Mutating a minibinder against a viral thiol oxidase

The target is a thiol oxidase from a viral metagenome.

Target sequence: MDVSFWGPSGWQLLHLIAEGGAQDAKSTLDIMPFILPCKYCRKSAIRFRKQDPPSGDLQKWLYDFHNKVNNKLIKQHVEDPKCILPVPAPLFEQIQKRYASILDSQPTEIPGRDFLYCIAYNFDPAEQNVKHHETFWMLLKGSFPFPEFRKHIRIPDFHSRTEYLDSVHSMFSNMKPQKSIQSISQQLAYYKSGCTKKTYKGKTCKKVGTGYTKNRDRKRTYRLTHSRLLSI

Starting binder sequence: MDFDYDFDGMSSKEILRAILEMYDAMMDSFDDDEDLSLDNPDSPAYQQLLFAMWNFQEKNGGFLYFRGNELYLELR

In silico complex, binder last:
């Protein structure tokens, strides 16, 4: 699954959980590495978690964890310029202020929507432990940001990817109007084409072809200028 | 350079325009002051630019990044 699709959405959810400080927030951040949609992302995040589990100020911990992930991706890009180069994070103070401000306002969208759809769509019981997914969703019942959304969180049906995805779609449809499951499935299928189960030299999945992980020489990557902005 | 943006009320394209404004201002400035350096993580101007890029990526998806001194967009 193309990380440019689910990555920012996932960070949004996690930073809001960390800032919210609910009782289940620490445990949610602790289990999160095991349920990431990308095998490489899981392996790296599990290793980082083992070295430095969630503790202390959870937003500061998550900021430091985020920087560890970005540093790994930067190193991969230095070795192979076709690998993703992440945007640098701003200073911690700006990150904390942003997510505190979001929590104090009315939500305009479901935080982590694309991330959570991708988790369901990429669920593979041959490679992933159902108990990790069950625990993650159980913890989200207490840690999901905004009470008006949190009340709709329930443990999905994990019997198949289809049932898992349908469960997530049902929860989100109760929170805010969603496009049909068929339309969402087409979008997810489009972004999945950029990553396979196979390793790419031990790095975050990247595929030349369709989706956002396409080769950087593709027409979907360009120098940003005022004239280019007008043509977009 | 002191830009006051309300990103919550802005479209993704409006945020991109703001990013270009900040980037152009930084590139056009003769900079004896480390606060205006693209390579200085403590620079207030650079931190404003990074924060705008963060907001764009969260709202729209995709990646913004530097390649040398040039700003690039990889669309979602």
């Amino acid at each position: 699954m193309d990380v440019s699709f689910w990555g920012p959405s996932g960070w949004q959810l996690l930073h809001l959980i960390a800032e919210g400080g609910a009782q289940d927030a620490k445990s949610t951040l602790d289990i999160m590495p095991f349920i990431l949609p990308c095998k490489y992302c899981r392996k790296s995040a599990i290793r980082f978690r083992k070295q430095d589990p969630p503790s202390g100020d959870l937003q500061k911990w998550l900021y430091d964890f985020h920087n560890k992930v970005n540093n790994k991706l930067i190193k991969q890009h230095v070795e192979d310029p076709k690998c993703i180069l992440p945007v640098p994070a701003p200073l911690f103070e700006q990150i904390q202020k942003r997510y505190a401000s979001i929590l104090d306002s009315q939500p305009t969208e479901i935080p982590g929507r694309d991330f959570l759809y991708c988790i369901a769509y990429n669920f593979d019981p041959a490679e992933q432990n159902v108990k990790h997914h069950e625990t993650f969703w159980m913890l989200l019942k207490g840690s999901f940001p905004f009470p008006e959304f949190r009340k709709h969180i329930r443990i999905p049906d994990f019997h198949s990817r289809t049932e898992y995805l349908d469960s997530v779609h049902s929860m989100f449809s109760n929170m805010k109007p969603q496009k049909s499951i068929q339309s969402i499935s087409q979008q997810l299928a489009y972004y999945k084409s950029g990553c396979t189960k196979k390793t790419y030299k031990g790095k975050t999945c990247k595929k030349v072809g369709t989706g956002y992980t396409k080769n950087r020489d593709r027409k979907r990557t360009y120098r940003l200028t005022h004239s280019r902005l007008l043509s977009i | 350079m002191d830009f006051d943006y309300d990103f919550d009320g802005m479209s993704s394209k409006e945020i991109l325009r703001a990013i270009l404004e900040m980037y152009d201002a930084m590139m056009d400035s003769f900079d004896d002051d480390e606060d205006l350096s693209l390579d200085n993580p403590d620079s207030p101007a650079y931190q404003q630019l990074l924060f705008a890029m963060w907001n764009f990526q969260e709202k729209n998806g995709g990646f913004l990044y530097f390649r040398g001194n040039e700003l690039y967009l990889e669309l979602r």

All structures and binding effects described here come from computation, and none has been measured.

With K13W/W54I/L64W/L73V, the binder is predicted to hold the target less well than the starting design does. The mutant has no reliable pose, so we can only look at what is given up. Binder W54, in the second helix, lies against target H66, A89, P90 and I95 and hydrogen-bonds to target Y99. Isoleucine has neither the reach nor the ring NH for that job, which makes it my first suspect. But binder K13 also touches target L229, L73 pairs its backbone with target Y222, and L64 gains considerable bulk at the margin of the interface, so the blame cannot be assigned.

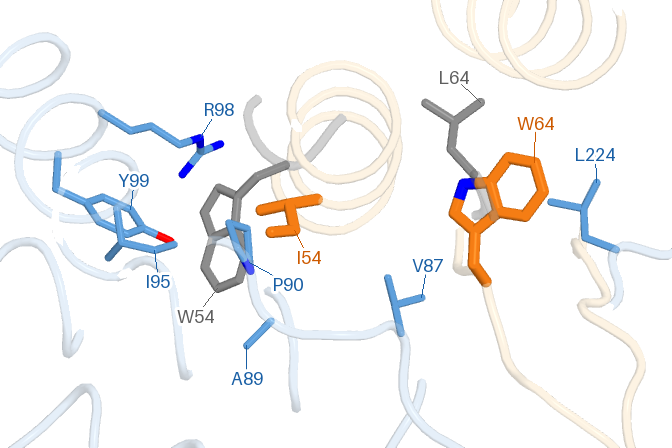
W54I and L64W near target V87, A89, P90, I95, Y99 and L224, with old side chains in gray, new ones in orange and target residues in blue. Each close-up shows one of several predicted models, with close polar atoms joined by dashes; only those that persist from model to model count as bonds in the text.

Computationally, the binder carrying Q57Y compares unfavorably with the starting design. Binder Q57, also in the second helix, rests on target V87, and with tyrosine there the complex cannot be placed with any certainty. The rigid ring may be hard to accommodate in this version of the binder, but there are no new contacts to check that against.

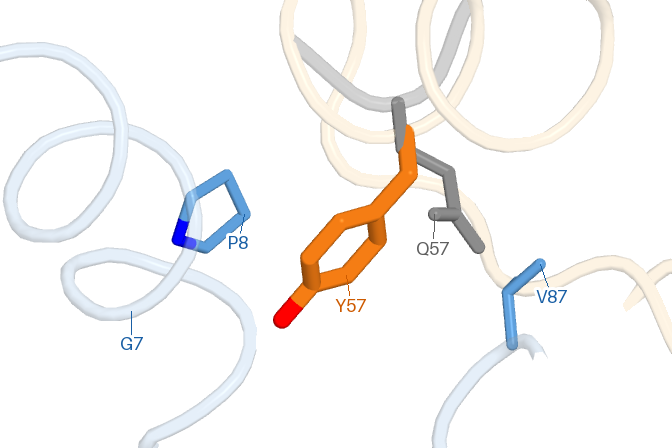
Q57Y with target G7, P8 and V87.

Set against the starting design, R17A is judged equivalent in predicted binding and is not kept. Binder R17, in the first helix, leans on target L229, which alanine only grazes. Binder L20 also loses touch with L229, while binder E74 picks up target K219. I infer that the arginine contributes little.

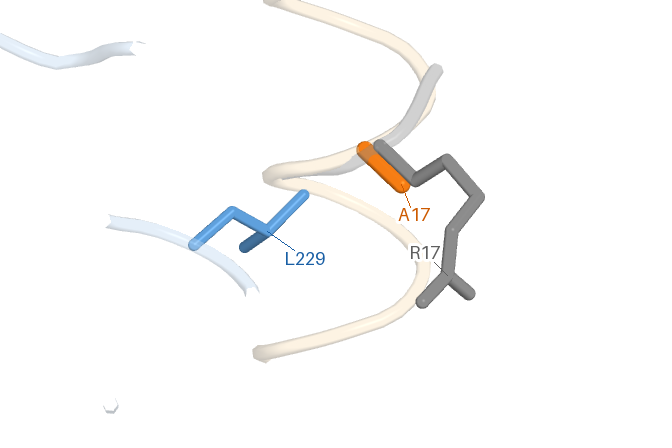
R17A beside target L229.

For E21H/E58L/F66S/R76I, the predicted change in binding is a decrease, and no dependable pose emerges. Binder E21 has no lasting contact with the target, and F66 only brushes target L85. The charged positions look more consequential: binder E58 forms a salt bridge with target R98 and a hydrogen bond with Y99, while the C-terminal R76 pairs with target D114 and lies against F5 and Y191. Leucine and isoleucine cannot replace those polar interactions, a plausible cause of the loss, although neither is tested alone.

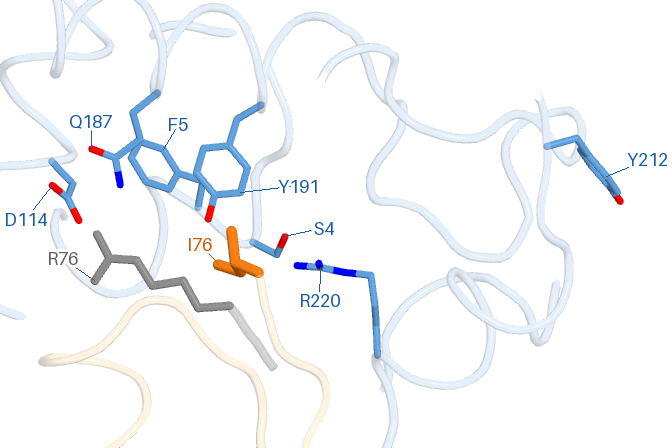
R76I among target residues including F5, D114, Y191 and R220.

L20S/L50R/W54V/L71W is predicted to reduce affinity relative to the starting design. Again the pose is uncertain, and every mutation disturbs a hydrophobic contact. Binder L20 sits against target L224, T225, H226 and L229, and L71, in the second strand, also meets L224. Binder L50 covers target P88 and P90, next to the patch occupied by W54. Shrinking L20 and W54, charging L50 and enlarging L71 could each be costly.

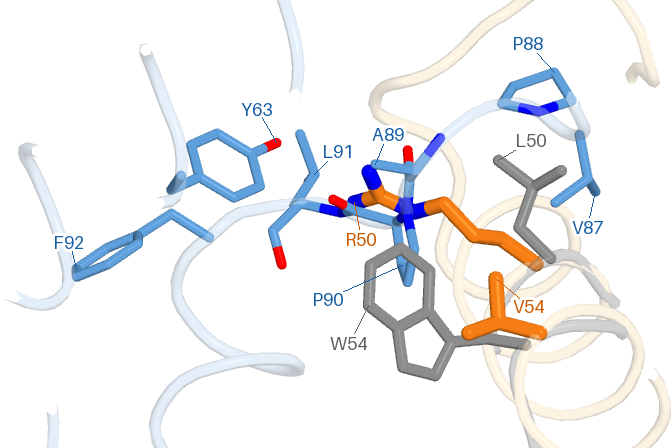
W54V and L50R, laid onto the earlier design's pose, near target residues including V87, P88, A89 and P90.

The binder bearing L75E is modelled as engaging the target more tightly than the starting design, and it becomes the best design so far. Binder L75, just past the second strand, makes a backbone hydrogen bond with target R220 and touches Y222. Glutamate keeps both, and adds packing and a salt bridge with R220 and a hydrogen bond to Y222. Binder L16 also reaches target L224. The gain probably comes from giving the target's arginine and tyrosine a polar partner, which leucine could not be.

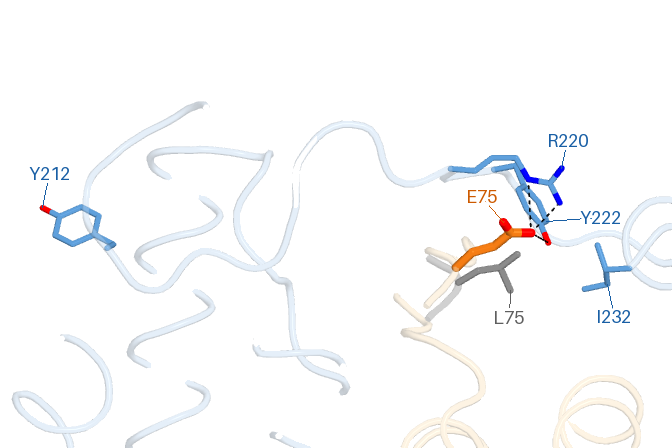
L75E with target Y212, R220, Y222 and I232.

Following N60Q, the target is expected to be bound about as well as by the best design so far, so the asparagine stays. Binder N60, in the second helix, only skims target F5 and D114, and glutamine skims S9 and D114 instead. Elsewhere, binder W54 adds packing on target Y99 and binder L73 slips off target L224. The longer amide seems to find no useful partner.

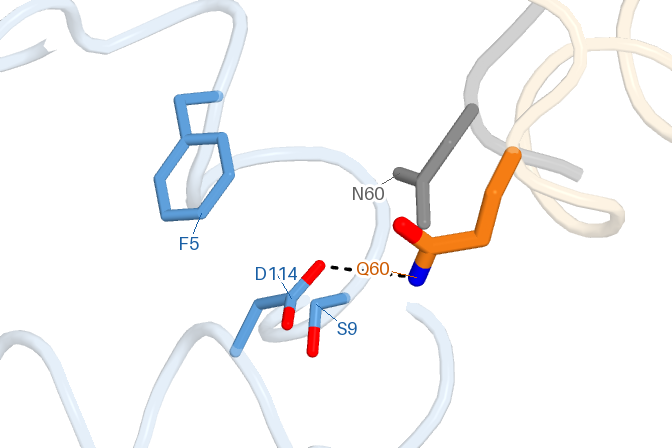
N60Q with target F5, S9 and D114.

In the calculations, N55V compares very favorably with the best design so far, and this large gain is carried forward alongside L75E. Binder N55 both touches and hydrogen-bonds to target R98, whereas valine keeps only the packing. Binder D8 gains contact with target I102, and binder L73 loses target L224. A nonpolar group may suit the aliphatic stem of R98, whose charged tip already has binder E58 as a partner. Still, the contacts do not account for the size of the effect.

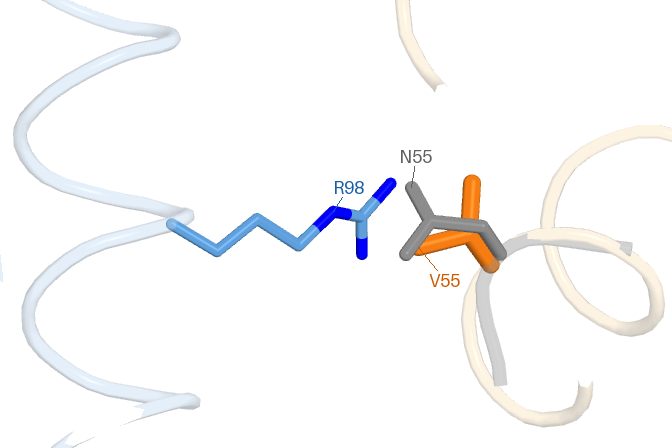
N55V beside target R98.

When L50Y is compared with the best design so far, its predicted binding is worse. Leucine at binder position 50 spans target P88 and P90, but tyrosine retains only P88. Binder D8 also leaves target I102, and new contacts of binder W54 with target H15 and binder F63 with target V3 evidently do not compensate. The flat ring seems to fit this proline-rich loop less well than a branched aliphatic side chain.

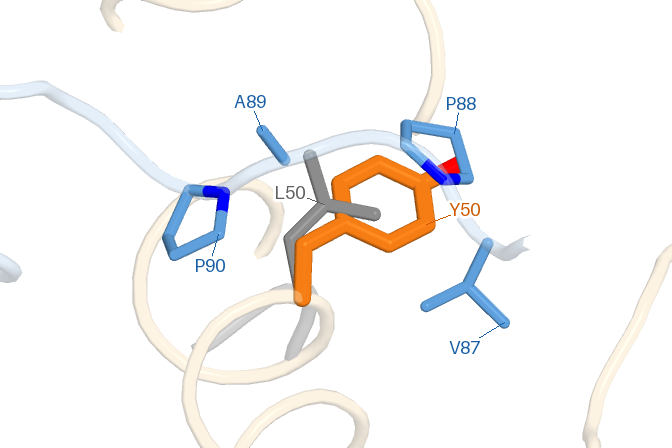
L50Y against target V87, P88, A89 and P90.

The computed effect of L50H/E58D/E70D/Y72F is a drop in binding from the best design so far. Three of these mutations are conservative and preserve their interactions: binder D58 still engages target R98 and Y99, D70 still pairs with target R223, and F72 still lies on target Y222 and R223. Binder H50, like the tyrosine before it, keeps target P88 and loses P90, and nearby binder Q47 loses its hydrogen bond to the backbone of target L91. That points toward position 50 without isolating it.

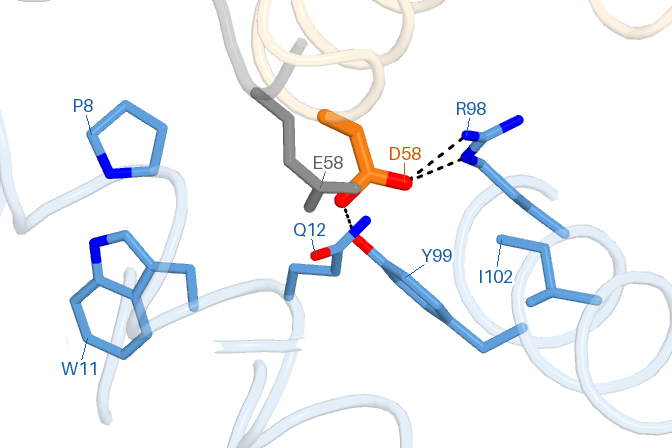
E58D among target residues including Q12, R98 and Y99.

L50E is predicted to reduce affinity sharply compared with the best design so far. No credible pose remains. A carboxylate in place of the leucine would face target P88 and P90, which offer nothing to compensate its charge. Every replacement at binder position 50, alone or in company, has been more polar than leucine and has fared worse, suggesting that this spot wants a nonpolar side chain of about leucine's shape.

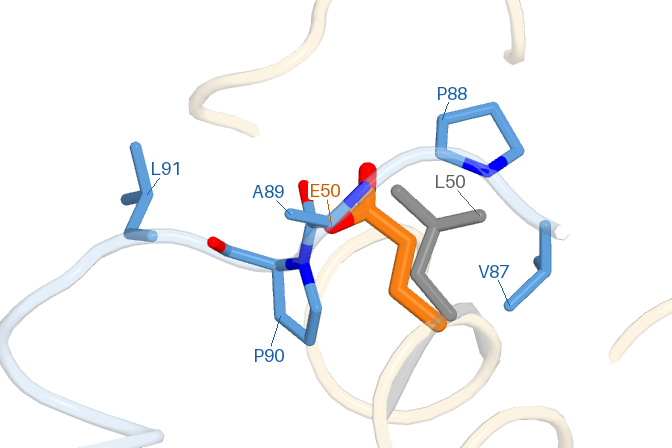
L50E, laid onto the earlier design's pose, beside target V87, P88, A89, P90 and L91.

The binder bearing R17M engages the target, in the prediction, about as tightly as the best design so far, and is set aside. Methionine rests on target L229 just as arginine does. This fits the idea that the charge at binder position 17 plays little part.

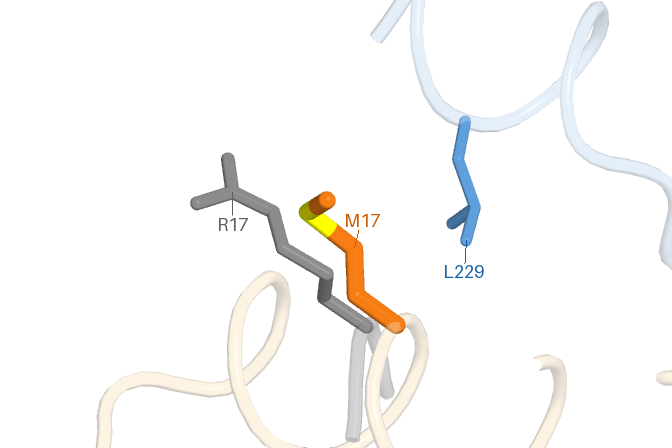
R17M beside target L229.

With R17F, the target should be bound about as well as by the best design so far, according to the calculation, and arginine is retained. The ring extends the contact from target L229 to H226 and L230, and binder G62 gains a backbone hydrogen bond with target S4. On the other side of the ledger, binder D8 loses target I102 and binder F63 loses target P8. With alanine, methionine and phenylalanine all neutral, position 17 appears tolerant, and extra contact there brings no evident benefit.

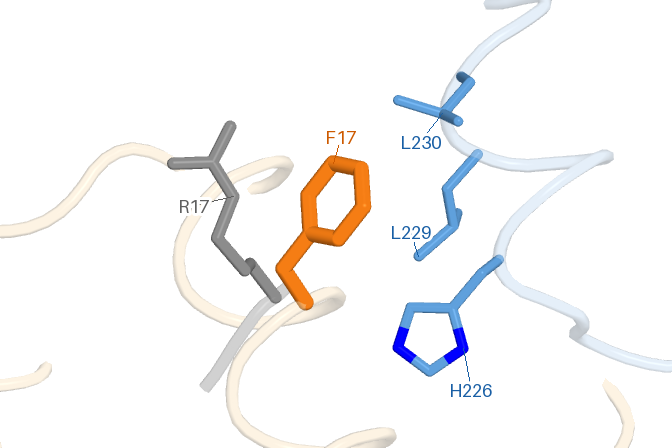
R17F with target H226, L229 and L230.

Computationally, the binder carrying E74N performs comparably to the best design so far, and the mutation is not adopted. Binder E74, in the second strand, touches target K219 without forming a salt bridge, while asparagine hydrogen-bonds to target T221 instead. It looks like an even trade of modest interactions.

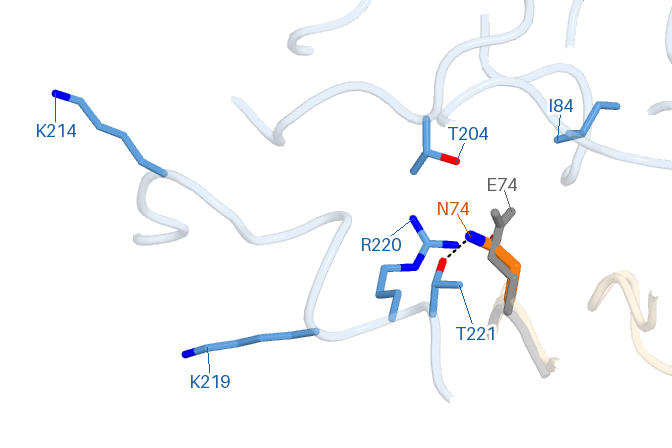
E74N among target residues including K219, R220 and T221.

Weighed against the best design so far, Q57Y/Y65F/Y72E/E74R is predicted to bind better, and all four mutations are kept. Binder R74 gives up the old contact with target K219 and forms a salt bridge with D217, although it also lies against the like-charged R220. Binder E72 keeps target Y222 but lets go of R223. In the first strand, F65 holds on to target T221 and trades L85 for I84, while Y57 shifts from target V87 to P8. The binder's N-terminal loop also engages, with M1 hydrogen-bonding to target Q94, D2 pairing with K97 and D8 touching R98.

The new salt bridges are attractive explanations, but no single mutation can take the credit. Q57Y was unfavorable alone in the starting design, so either its effect depends on the surrounding sequence or the other mutations outweigh it.

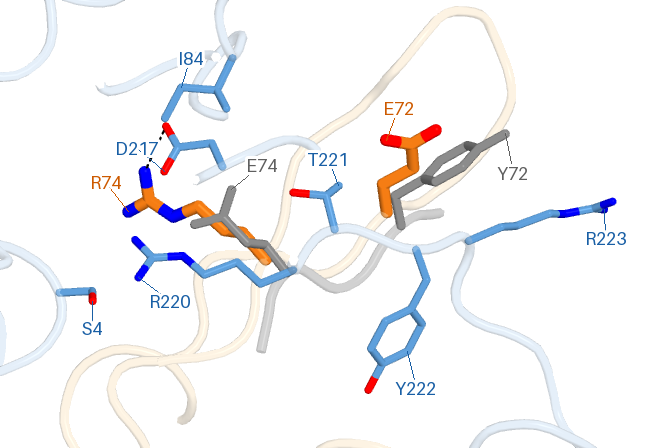
E74R and Y72E among target residues including D217, R220, T221, Y222 and R223.

The best design overall carries N55V/Q57Y/Y65F/Y72E/E74R/L75E. It is predicted to bind far better than the starting design, and its interface is modelled with confidence.

Final binder sequence: MDFDYDFDGMSSKEILRAILEMYDAMMDSFDDDEDLSLDNPDSPAYQQLLFAMWVFYEKNGGFLFFRGNELELRER

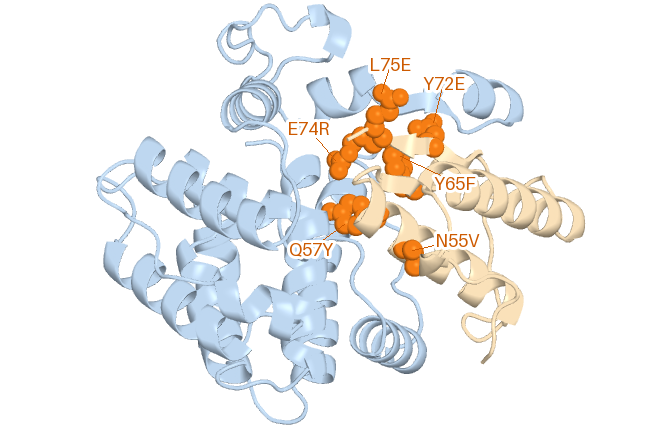
The whole final complex, with the target in pale blue, the binder in pale orange and side chains that differ from the start as orange spheres.

For this target, the predictions favor a binder whose second helix presents a hydrophobic face to the proline-rich loop and the helix after it. That means leucine at binder position 50 over target P88 and P90, and a small nonpolar valine at 55 against target R98. It probably also means tryptophan at 54 and an acid at 58, both hydrogen-bonded to target Y99, though these were only changed in combinations.

Along target R220 to L224, the favored designs pair backbone through binder L71, L73 and E75. Glutamate is preferred to leucine at 75, where it still hydrogen-bonds to target R220 and Y222 in the final design, although its salt bridge is no longer seen. Binder R76 supplies a positive charge for target D114, R74 may do the same for D217, and L16 and L20 cover target L224 and L229. Binder positions 17 and 60 seem to offer little to gain. The predictions argue most clearly against charged or polar aromatic side chains at 50, and more tentatively against shrinking W54 or replacing E58 and R76 with hydrophobic residues.